Editing a minibinder against a Streptomycetaceae oxidoreductase

Our target is a protein from the Streptomycetaceae, listed as an oxidoreductase, and we may be looking at just one domain of it. Its site spans several strands and their neighbouring loops.

The target sequence is: MDHVACRGGENFLKVWSHSGGRDSVDCYANRGRTNFGGWWVDRISTGNNDLIYYDENGDSVKIERWHDITFPNRPPKVSTIEIL

The starting binder, a helical design of 94 residues, is: DLRRKMRINIRRIKINLKKLAKVAGDKKAVKLIESLADKLEKSDDKKEKLKIVDKLSRAAYKLVKKNPDDDDLEDYVGKIMSFAQSYERALKAL

Modelled complex:
Amino acid sequence: MDHVACRGGENFLKVWSHSGGRDSVDCYANRGRTNFGGWWVDRISTGNNDLIYYDENGDSVKIERWHDITFPNRPPKVSTIEIL
Amino acid sequence: DLRRKMRINIRRIKINLKKLAKVAGDKKAVKLIESLADKLEKSDDKKEKLKIVDKLSRAAYKLVKKNPDDDDLEDYVGKIMSFAQSYERALKAL
């Protein structure tokens, strides 16, 4: 799993998150798993990737490719992300 | 079993609410969340349960937004919200 520049990549997994007063937008490509650090996730665009995210309690949620999901007022706190 | 998973999630919410109560300064907000957890446990109606778990998650998150620099509070609320979301997912699958 590769952390990549978001420029021009609609195929990338794209994750909007925040922690404290900081916002981040991160893009990922290729199969694998990486620590996400327990940030509050506001939006996920899966692009051409099937995603599993894990919350801080180890429960998992699958989001298939080509979905764009927002989490207003109830963001998950994500420990780990995985591209299948 | 989905119903067992739901019962476990409520129990774990209550455990973390006791911990949150020890560190949170906003006692009124904590009591509201505790009341919602009790109502969730006692409810027998799926539509009512969905409304209660949504209110619980929103109330817990508001407490984090009001206290962005409190790491212990954020950790306990994160666990509470994660168990509430797991409960909601199991309930929707029934």
């Amino acid at each position: 799993m590769d952390h990549v520049a978001c420029r021009g990549g609609e195929n990338f997994l794209k994750v909007w998150s925040h922690s404290g007063g900081r916002d981040s937008v991160d893009c990922y490509a290729n199969r694998g798993r990486t620590n996400f650090g327990g940030w509050w996730v506001d939006r996920i665009s899966t692009g051409n990737n099937d995603l599993i995210y894990y919350d801080e309690n180890g429960d998992s949620v699958k989001i298939e490719r080509w979905h764009d999901i927002t989490f207003p007022n109830r963001p998950p706190k994500v420990s780990t992300i995985e591209i299948l | 079993d989905l119903r067992r998973k739901m019962r476990i999630n409520i129990r774990r919410i209550k455990i973390n609410l006791k911990k949150l109560a020890k560190v949170a300064g906003d006692k009124k907000a904590v009591k509201l969340i505790e009341s919602l957890a009790d109502k969730l446990e006692k409810s027998d109606d799926k539509k009512e349960k969905l409304k209660i778990v949504d209110k619980l998650s929103r109330a817990a998150y508001k407490l984090v937004k009001k206290n962005p620099d409190d790491d212990d509070l954020e950790d306990y609320v994160g666990k509470i919200m994660s168990f509430a979301q797991s409960y909601e997912r199991a309930l929707k699958a029934l």

On the target's strands we find His18, Trp40, Asp55, Asp59, Val61 and Lys77, while its loops supply Asn57 and the stretch from Pro72 to Pro76. The binder faces them with its third and fourth helices. Every structure here, and every gain, loss or tie, is computed rather than measured. Each candidate is made by editing the running best, which at first is the starting binder.

We begin with p.Ser57Asn + p.Tyr61Glu, whose affinity is estimated to be far lower than that of the running best. On helix 3, Ser57 lay against the target's Arg74, while Tyr61 hydrogen-bonded to the target's His18 and rested on its Trp40, Asn73 and Pro75. The candidate cannot be placed reliably, and this comparison cannot separate the two edits.

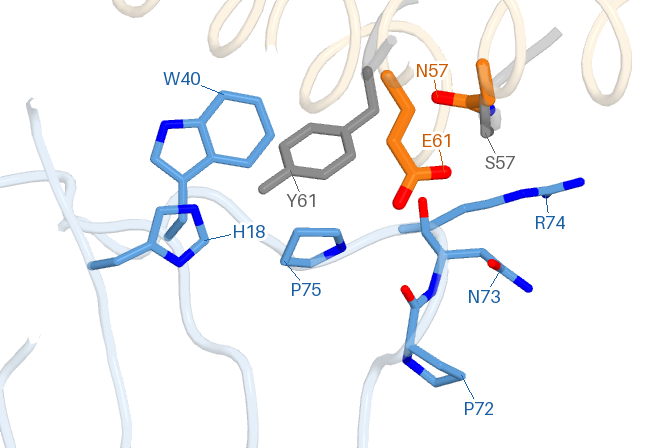
The p.Ser57Asn + p.Tyr61Glu edits near the target's His18, Trp40 and Pro72 to Pro75, with old side chains gray, new ones orange and target residues blue. Only one of the repeated predictions is pictured each time, with dashes for its possible hydrogen bonds; the description keeps to bonds found in a majority of the models.

Next we examine p.Asp54Ser + p.Lys79Ser. Predicted binding is diminished. On helix 3, Asp54 formed a salt bridge with the target's Arg74, which serine hardly reaches. On helix 4, position 79 keeps its backbone hydrogen bond to the target's Asn57. The lost charge pair is the likelier cause, though neither edit is tested alone.

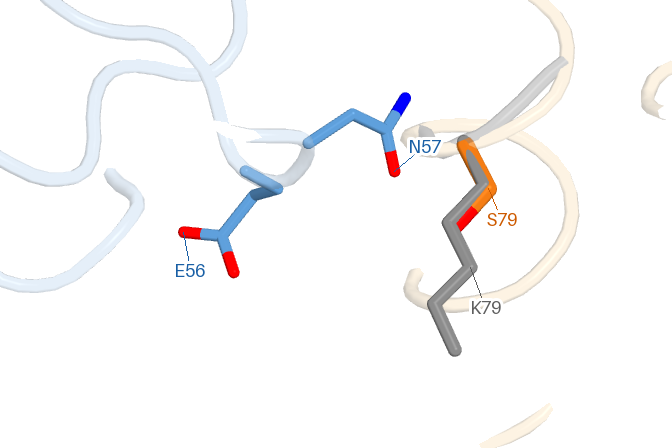
The p.Lys79Ser edit beside the target's Glu56 and Asn57.

For p.Glu74Lys, the computed affinity declines. The binder's Glu74, on helix 4, hydrogen-bonded to the target's Trp40 and lay against it. Lysine only grazes the target's Trp40 and Lys77. It cannot accept a hydrogen bond from an indole as glutamate can, and it brings positive charge near another lysine, so both may count against it.

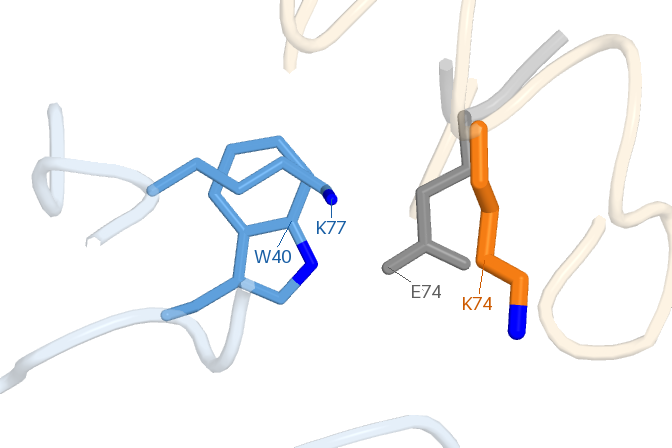
The p.Glu74Lys edit with the target's Trp40 and Lys77.

The p.Arg58Met candidate is predicted to bind worse. At this helix 3 position, arginine and methionine both lie against the target's Asn73 and Arg74, so the contacts do not explain the drop.

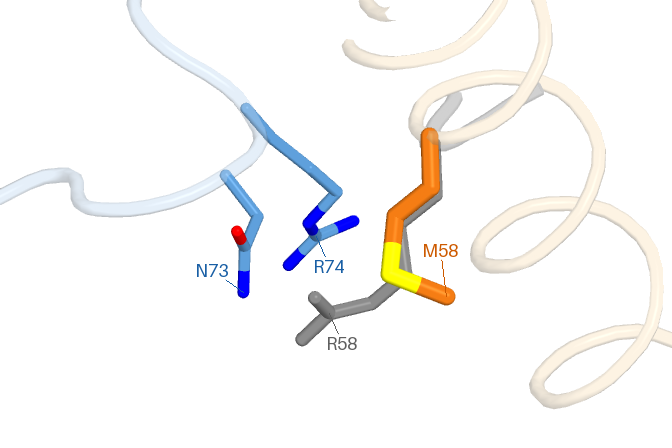
The p.Arg58Met edit with the target's Asn73 and Arg74.

With p.Tyr61Glu alone, affinity is estimated to be far lower than that of the running best. Again no dependable complex emerges, so this edit is damaging enough without p.Ser57Asn. A short, charged side chain is probably a poor substitute for a ring that covers the target's Trp40 and Pro75 while offering a hydroxyl to its His18.

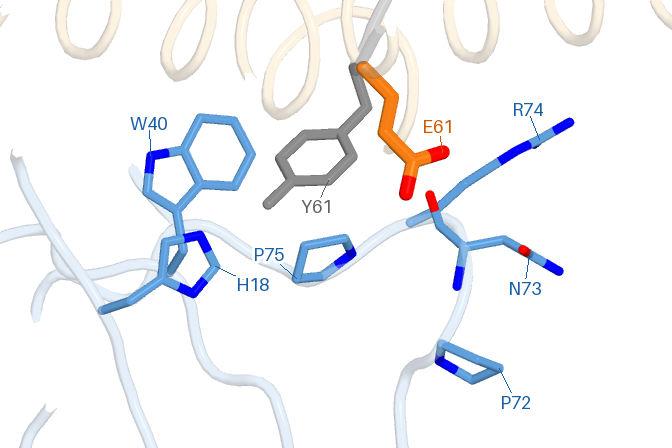
The p.Tyr61Glu edit amid the target's His18, Trp40 and Pro72 to Pro75.

Now consider p.Ser86Gly. Predicted binding is essentially unaffected. Ser86, on helix 4, hydrogen-bonded to the target's Asp59, and glycine leaves only a faint contact. That bond apparently contributes little, and we keep the serine.

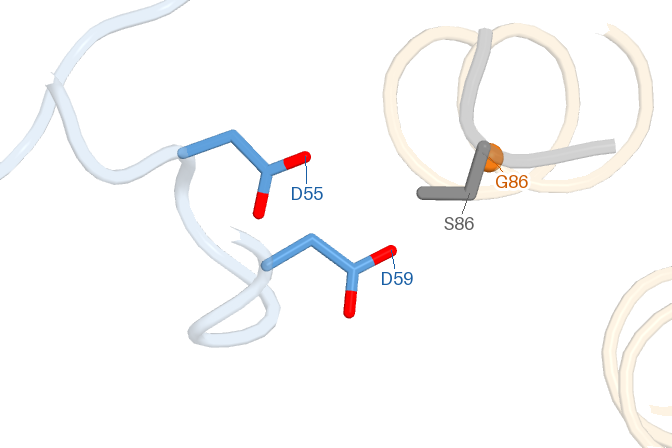
The p.Ser86Gly edit near the target's Asp55 and Asp59.

For p.Ile33Leu + p.Gln85Leu, the computed affinity improves. Position 33, on helix 2, has no lasting contact with the target in either form. On helix 4, Gln85 hydrogen-bonded to the backbone of the target's Arg74, whereas leucine just brushes that residue. Meanwhile the binder's Ser57 gains a hydrogen bond to that arginine, and Asp54 loses its close packing there. This rearrangement may help, but we cannot credit either edit individually. Both go into the new running best.

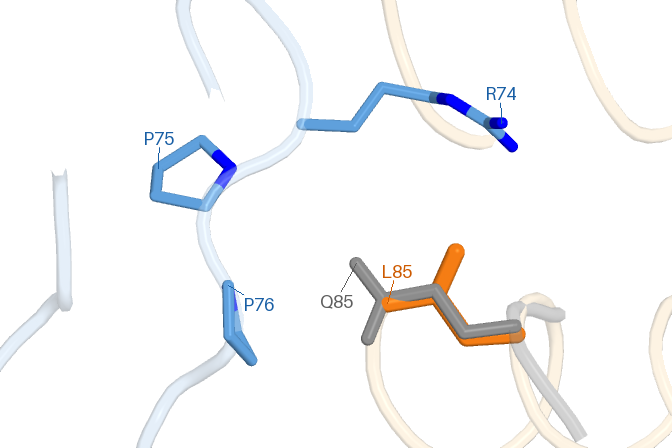
The p.Gln85Leu edit beside the target's Arg74, Pro75 and Pro76.

The p.Tyr61Leu + p.Arg89Met candidate is predicted to bind far worse. Leucine removes the ring and hydroxyl that met the target's Trp40 and His18. On helix 4, methionine removes the charge with which Arg89 formed salt bridges to the target's Asp55 and Asp59. No trustworthy placement is found, and either edit could be responsible.

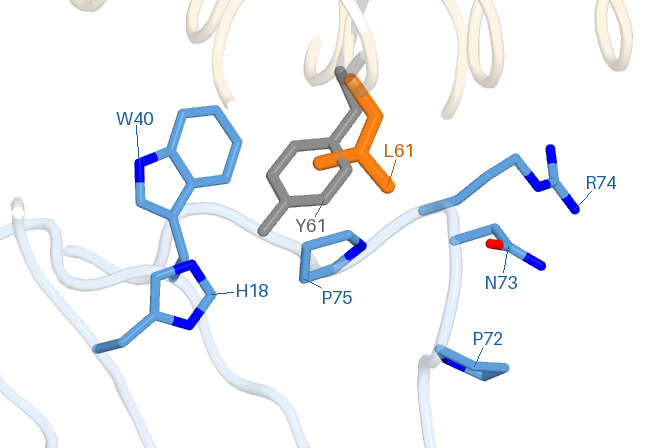
The p.Tyr61Leu edit, overlaid on the earlier design's pose, with the target's His18, Trp40 and Pro72 to Pro75.

The affinity of p.Phe83Tyr is estimated to be close to that of the running best. Either ring on helix 4 leans against the target's Asn57, and the added hydroxyl shows no new interaction. Phenylalanine stays.

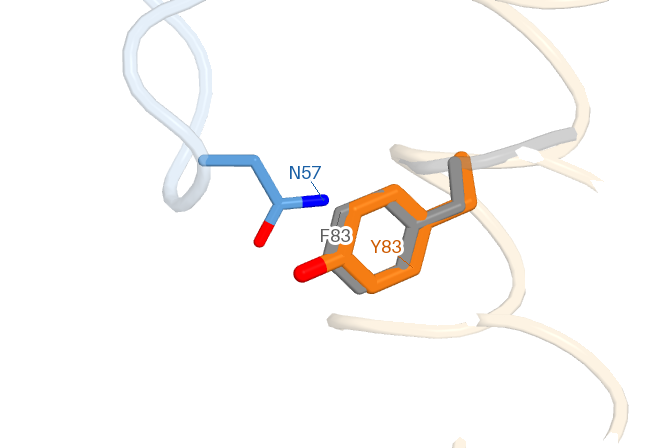
The p.Phe83Tyr edit next to the target's Asn57.

Here we examine p.Glu74Tyr. Predicted binding is greatly diminished. Glutamate's hydrogen bond and packing with the target's Trp40 give way to a complex too uncertain to read. Taken with the lysine result, this suggests that the position suits a modestly sized acidic group better than a cation or a bulky ring.

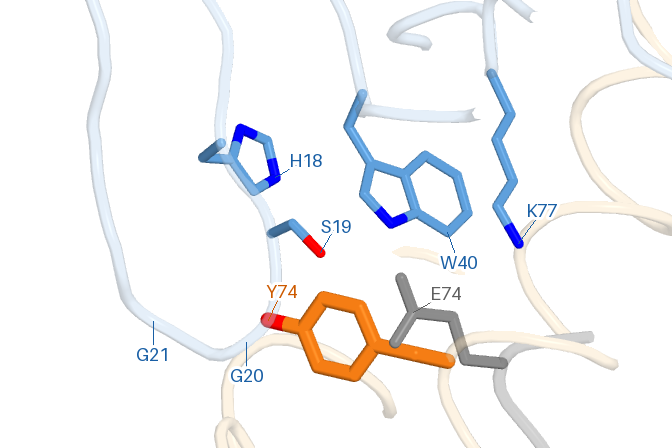
The p.Glu74Tyr edit with the target's His18 to Gly21, Trp40 and Lys77.

For p.Phe83Trp, the computed affinity improves. Tryptophan rests on the target's Asn57, as phenylalanine did, and the binder's nearby Ser86 now sits snugly against the target's Asp59. The broader ring may seat this part of helix 4 a little differently, although the contacts say little more. Trp83 joins the running best.

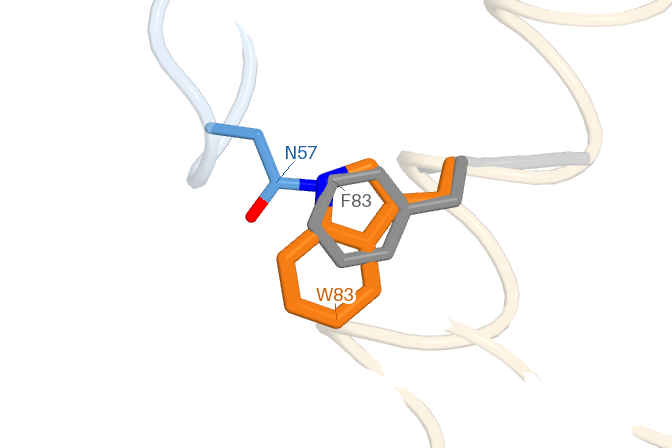
The p.Phe83Trp edit next to the target's Asn57.

The p.Tyr61Trp candidate is predicted to bind far worse. Tryptophan still lies against the target's Trp40 and Pro75, and also meets its Asn73 and His18, but the hydrogen bond to His18 is gone. We can infer that being aromatic is not enough here, and that tyrosine's shape and hydroxyl suit this spot.

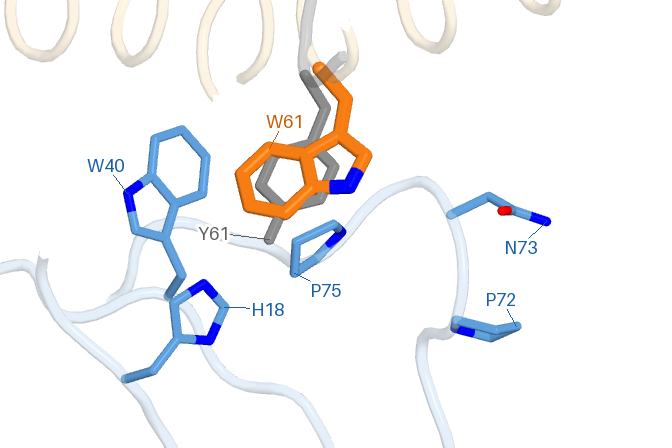
The p.Tyr61Trp edit among the target's His18, Trp40, Pro72, Asn73 and Pro75.

For p.Tyr61Arg, affinity is estimated to be far lower than that of the running best, and the binder's position becomes uncertain. Arginine can donate hydrogen bonds, but its flexible, charged chain presumably cannot reproduce tyrosine's fit between the target's His18, Trp40 and Pro75.

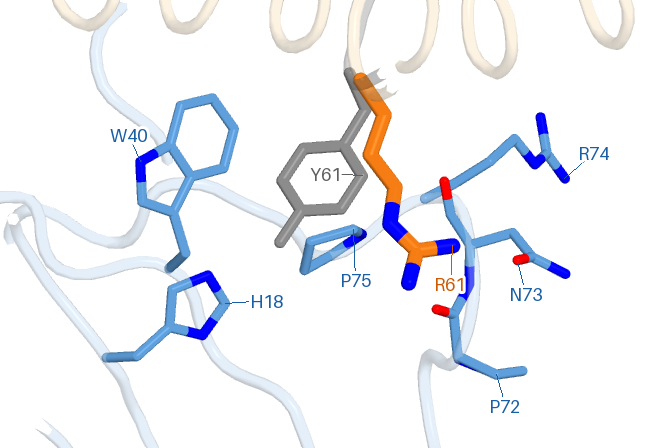
The p.Tyr61Arg edit, superimposed on the earlier design's pose, with the target's His18, Trp40 and Pro72 to Pro75.

We turn to p.Arg89Asn. Predicted binding is sharply diminished. Arg89 paired with the target's Asp55 and Asp59 and lay across its Val61, while the short, neutral asparagine holds on to nothing. The binder also loses Lys79's backbone bond to the target's Asn57 and Ser86's packing against its Asp59. This acidic patch seems to need a long, positive side chain, which may steady the rest of helix 4.

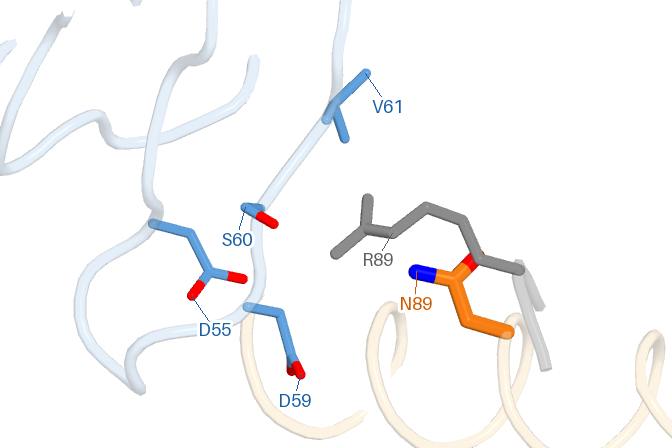
The p.Arg89Asn edit facing the target's Asp55, Asp59, Ser60 and Val61.

For p.Ser82His, the computed affinity declines steeply. Ser82, on helix 4, simply sat against the target's Asp55. Histidine hydrogen-bonds to that aspartate and to the backbone of the target's Lys77, and presses against its Pro76 and Lys77, while the binder's Ser86 loses its packing with the target's Asp59. Added contacts need not help: perhaps the ring crowds a space that suits a small residue.

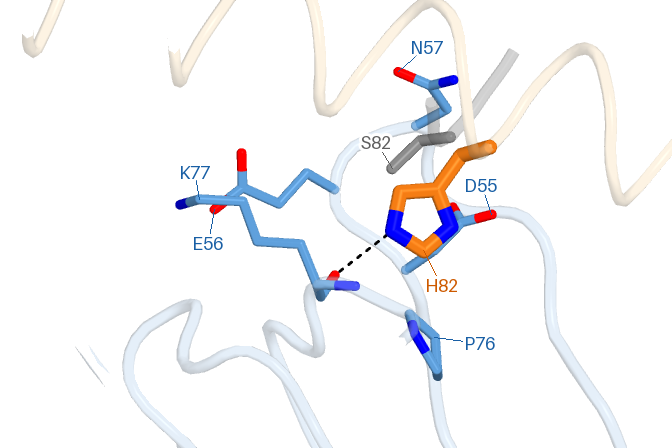
The p.Ser82His edit with the target's Asp55, Glu56, Asn57, Pro76 and Lys77.

The p.Leu85His candidate is predicted to bind better. Leucine by now lies against the target's Arg74, and histidine does the same. The changes appear on helix 3, where Arg58 gains a hydrogen bond to the backbone of the target's Pro72, and Ser57 gives up its bond and packing with the target's Arg74. The benefit may therefore be indirect, through a shift against this loop. We carry His85 forward.

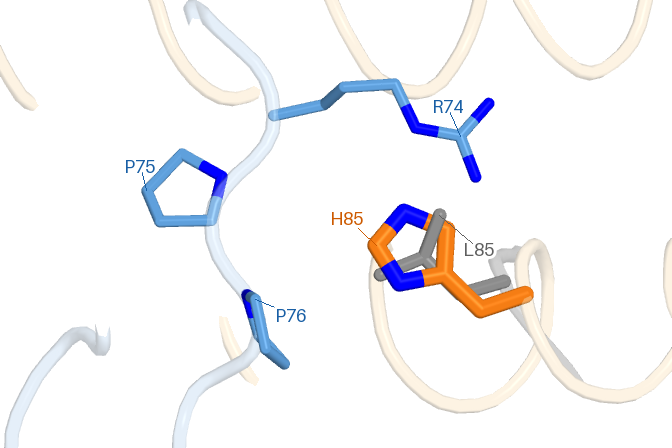
The p.Leu85His edit beside the target's Arg74, Pro75 and Pro76.

The affinity of p.Trp83Tyr is estimated to be close to that of the running best. Tyrosine keeps the contact with the target's Asn57, though Ser86 no longer packs against the target's Asp59. Tryptophan's earlier advantage over phenylalanine thus looks like no simple rule about ring size. Trp83 stays.

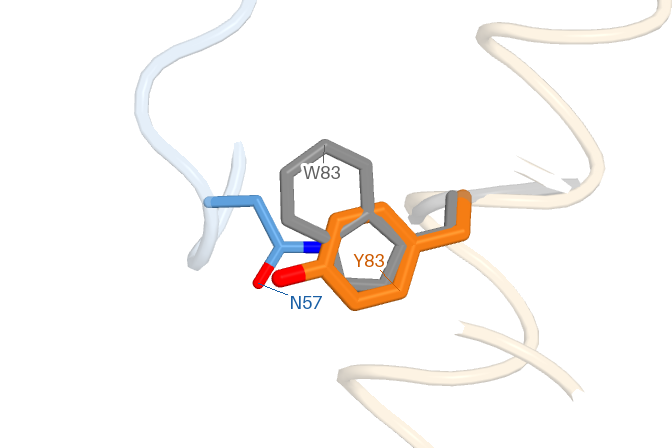
The p.Trp83Tyr edit next to the target's Asn57.

Here p.Ser57Leu is examined. Predicted binding is enhanced. The binder's Ser57 had only a glancing contact with the target's Arg74, and leucine settles against it, plausibly because an arginine's long hydrocarbon stem welcomes a nonpolar neighbour. His85 trades its packing on that arginine for a hydrogen bond to its backbone, and Ser86 loses its packing with the target's Asp59. Leu57 enters the running best.

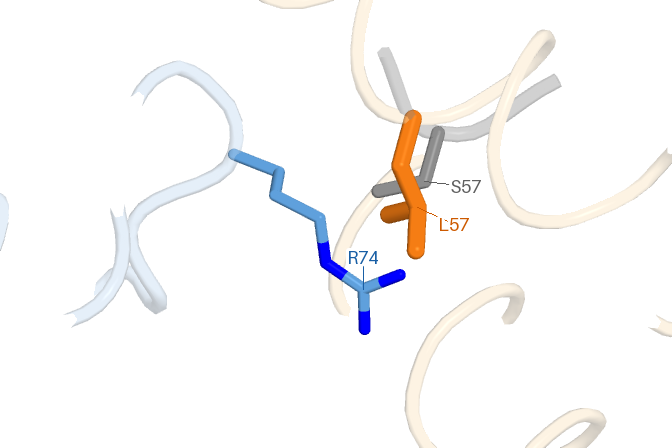
The p.Ser57Leu edit against the target's Arg74.

That candidate is the best overall. Relative to the start it carries p.Ile33Leu + p.Ser57Leu + p.Phe83Trp + p.Gln85His, and it is predicted to bind far better, with a confidently modelled interface.

Its sequence is: DLRRKMRINIRRIKINLKKLAKVAGDKKAVKLLESLADKLEKSDDKKEKLKIVDKLLRAAYKLVKKNPDDDDLEDYVGKIMSWAHSYERALKAL

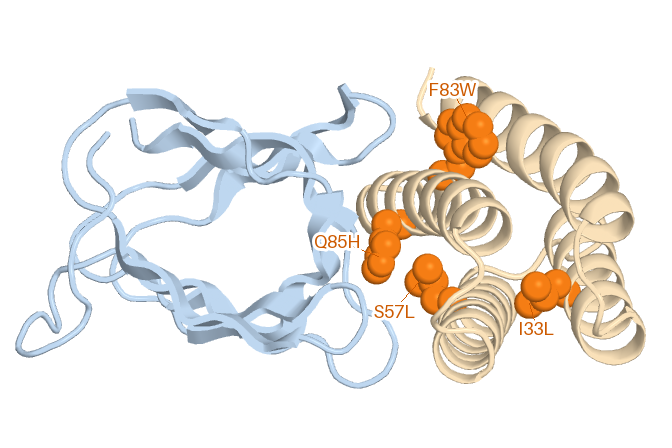
The whole final complex, with the target pale blue, the binder pale orange and side chains that differ from the start shown as orange spheres.

So what does this target want? The predictions most strongly favor keeping the binder's Tyr61, Arg89 and Glu74. Tyrosine gives a ring to the target's Trp40 and Pro75 and a hydrogen bond to its His18. Arginine gives reach and positive charge to the target's Asp55 and Asp59. Glutamate bonds to the target's Trp40, which the binder's Val64 and Met81 also help cover.

Around the target's Arg74, the predictions favor a mixed surround from the binder: nonpolar Leu57 alongside it, His85 at its backbone, and Arg58 reaching the neighbouring loop backbone. The binder's Asp54 and Glu88 supply opposite charge, although neither is tested alone. Toward the target's Asn57, they favor an aromatic residue at binder position 83, with tryptophan retained and tyrosine comparable. Binder position 82 seems to suit a small side chain, while 86 tolerates losing its hydroxyl.

The predictions argue against replacing the binder's Tyr61, even with another aromatic, against shortening and neutralizing Arg89, and against lysine or tyrosine at 74, methionine at 58 and histidine at 82. They favor preserving the well-matched polar contacts and refining the fit around them.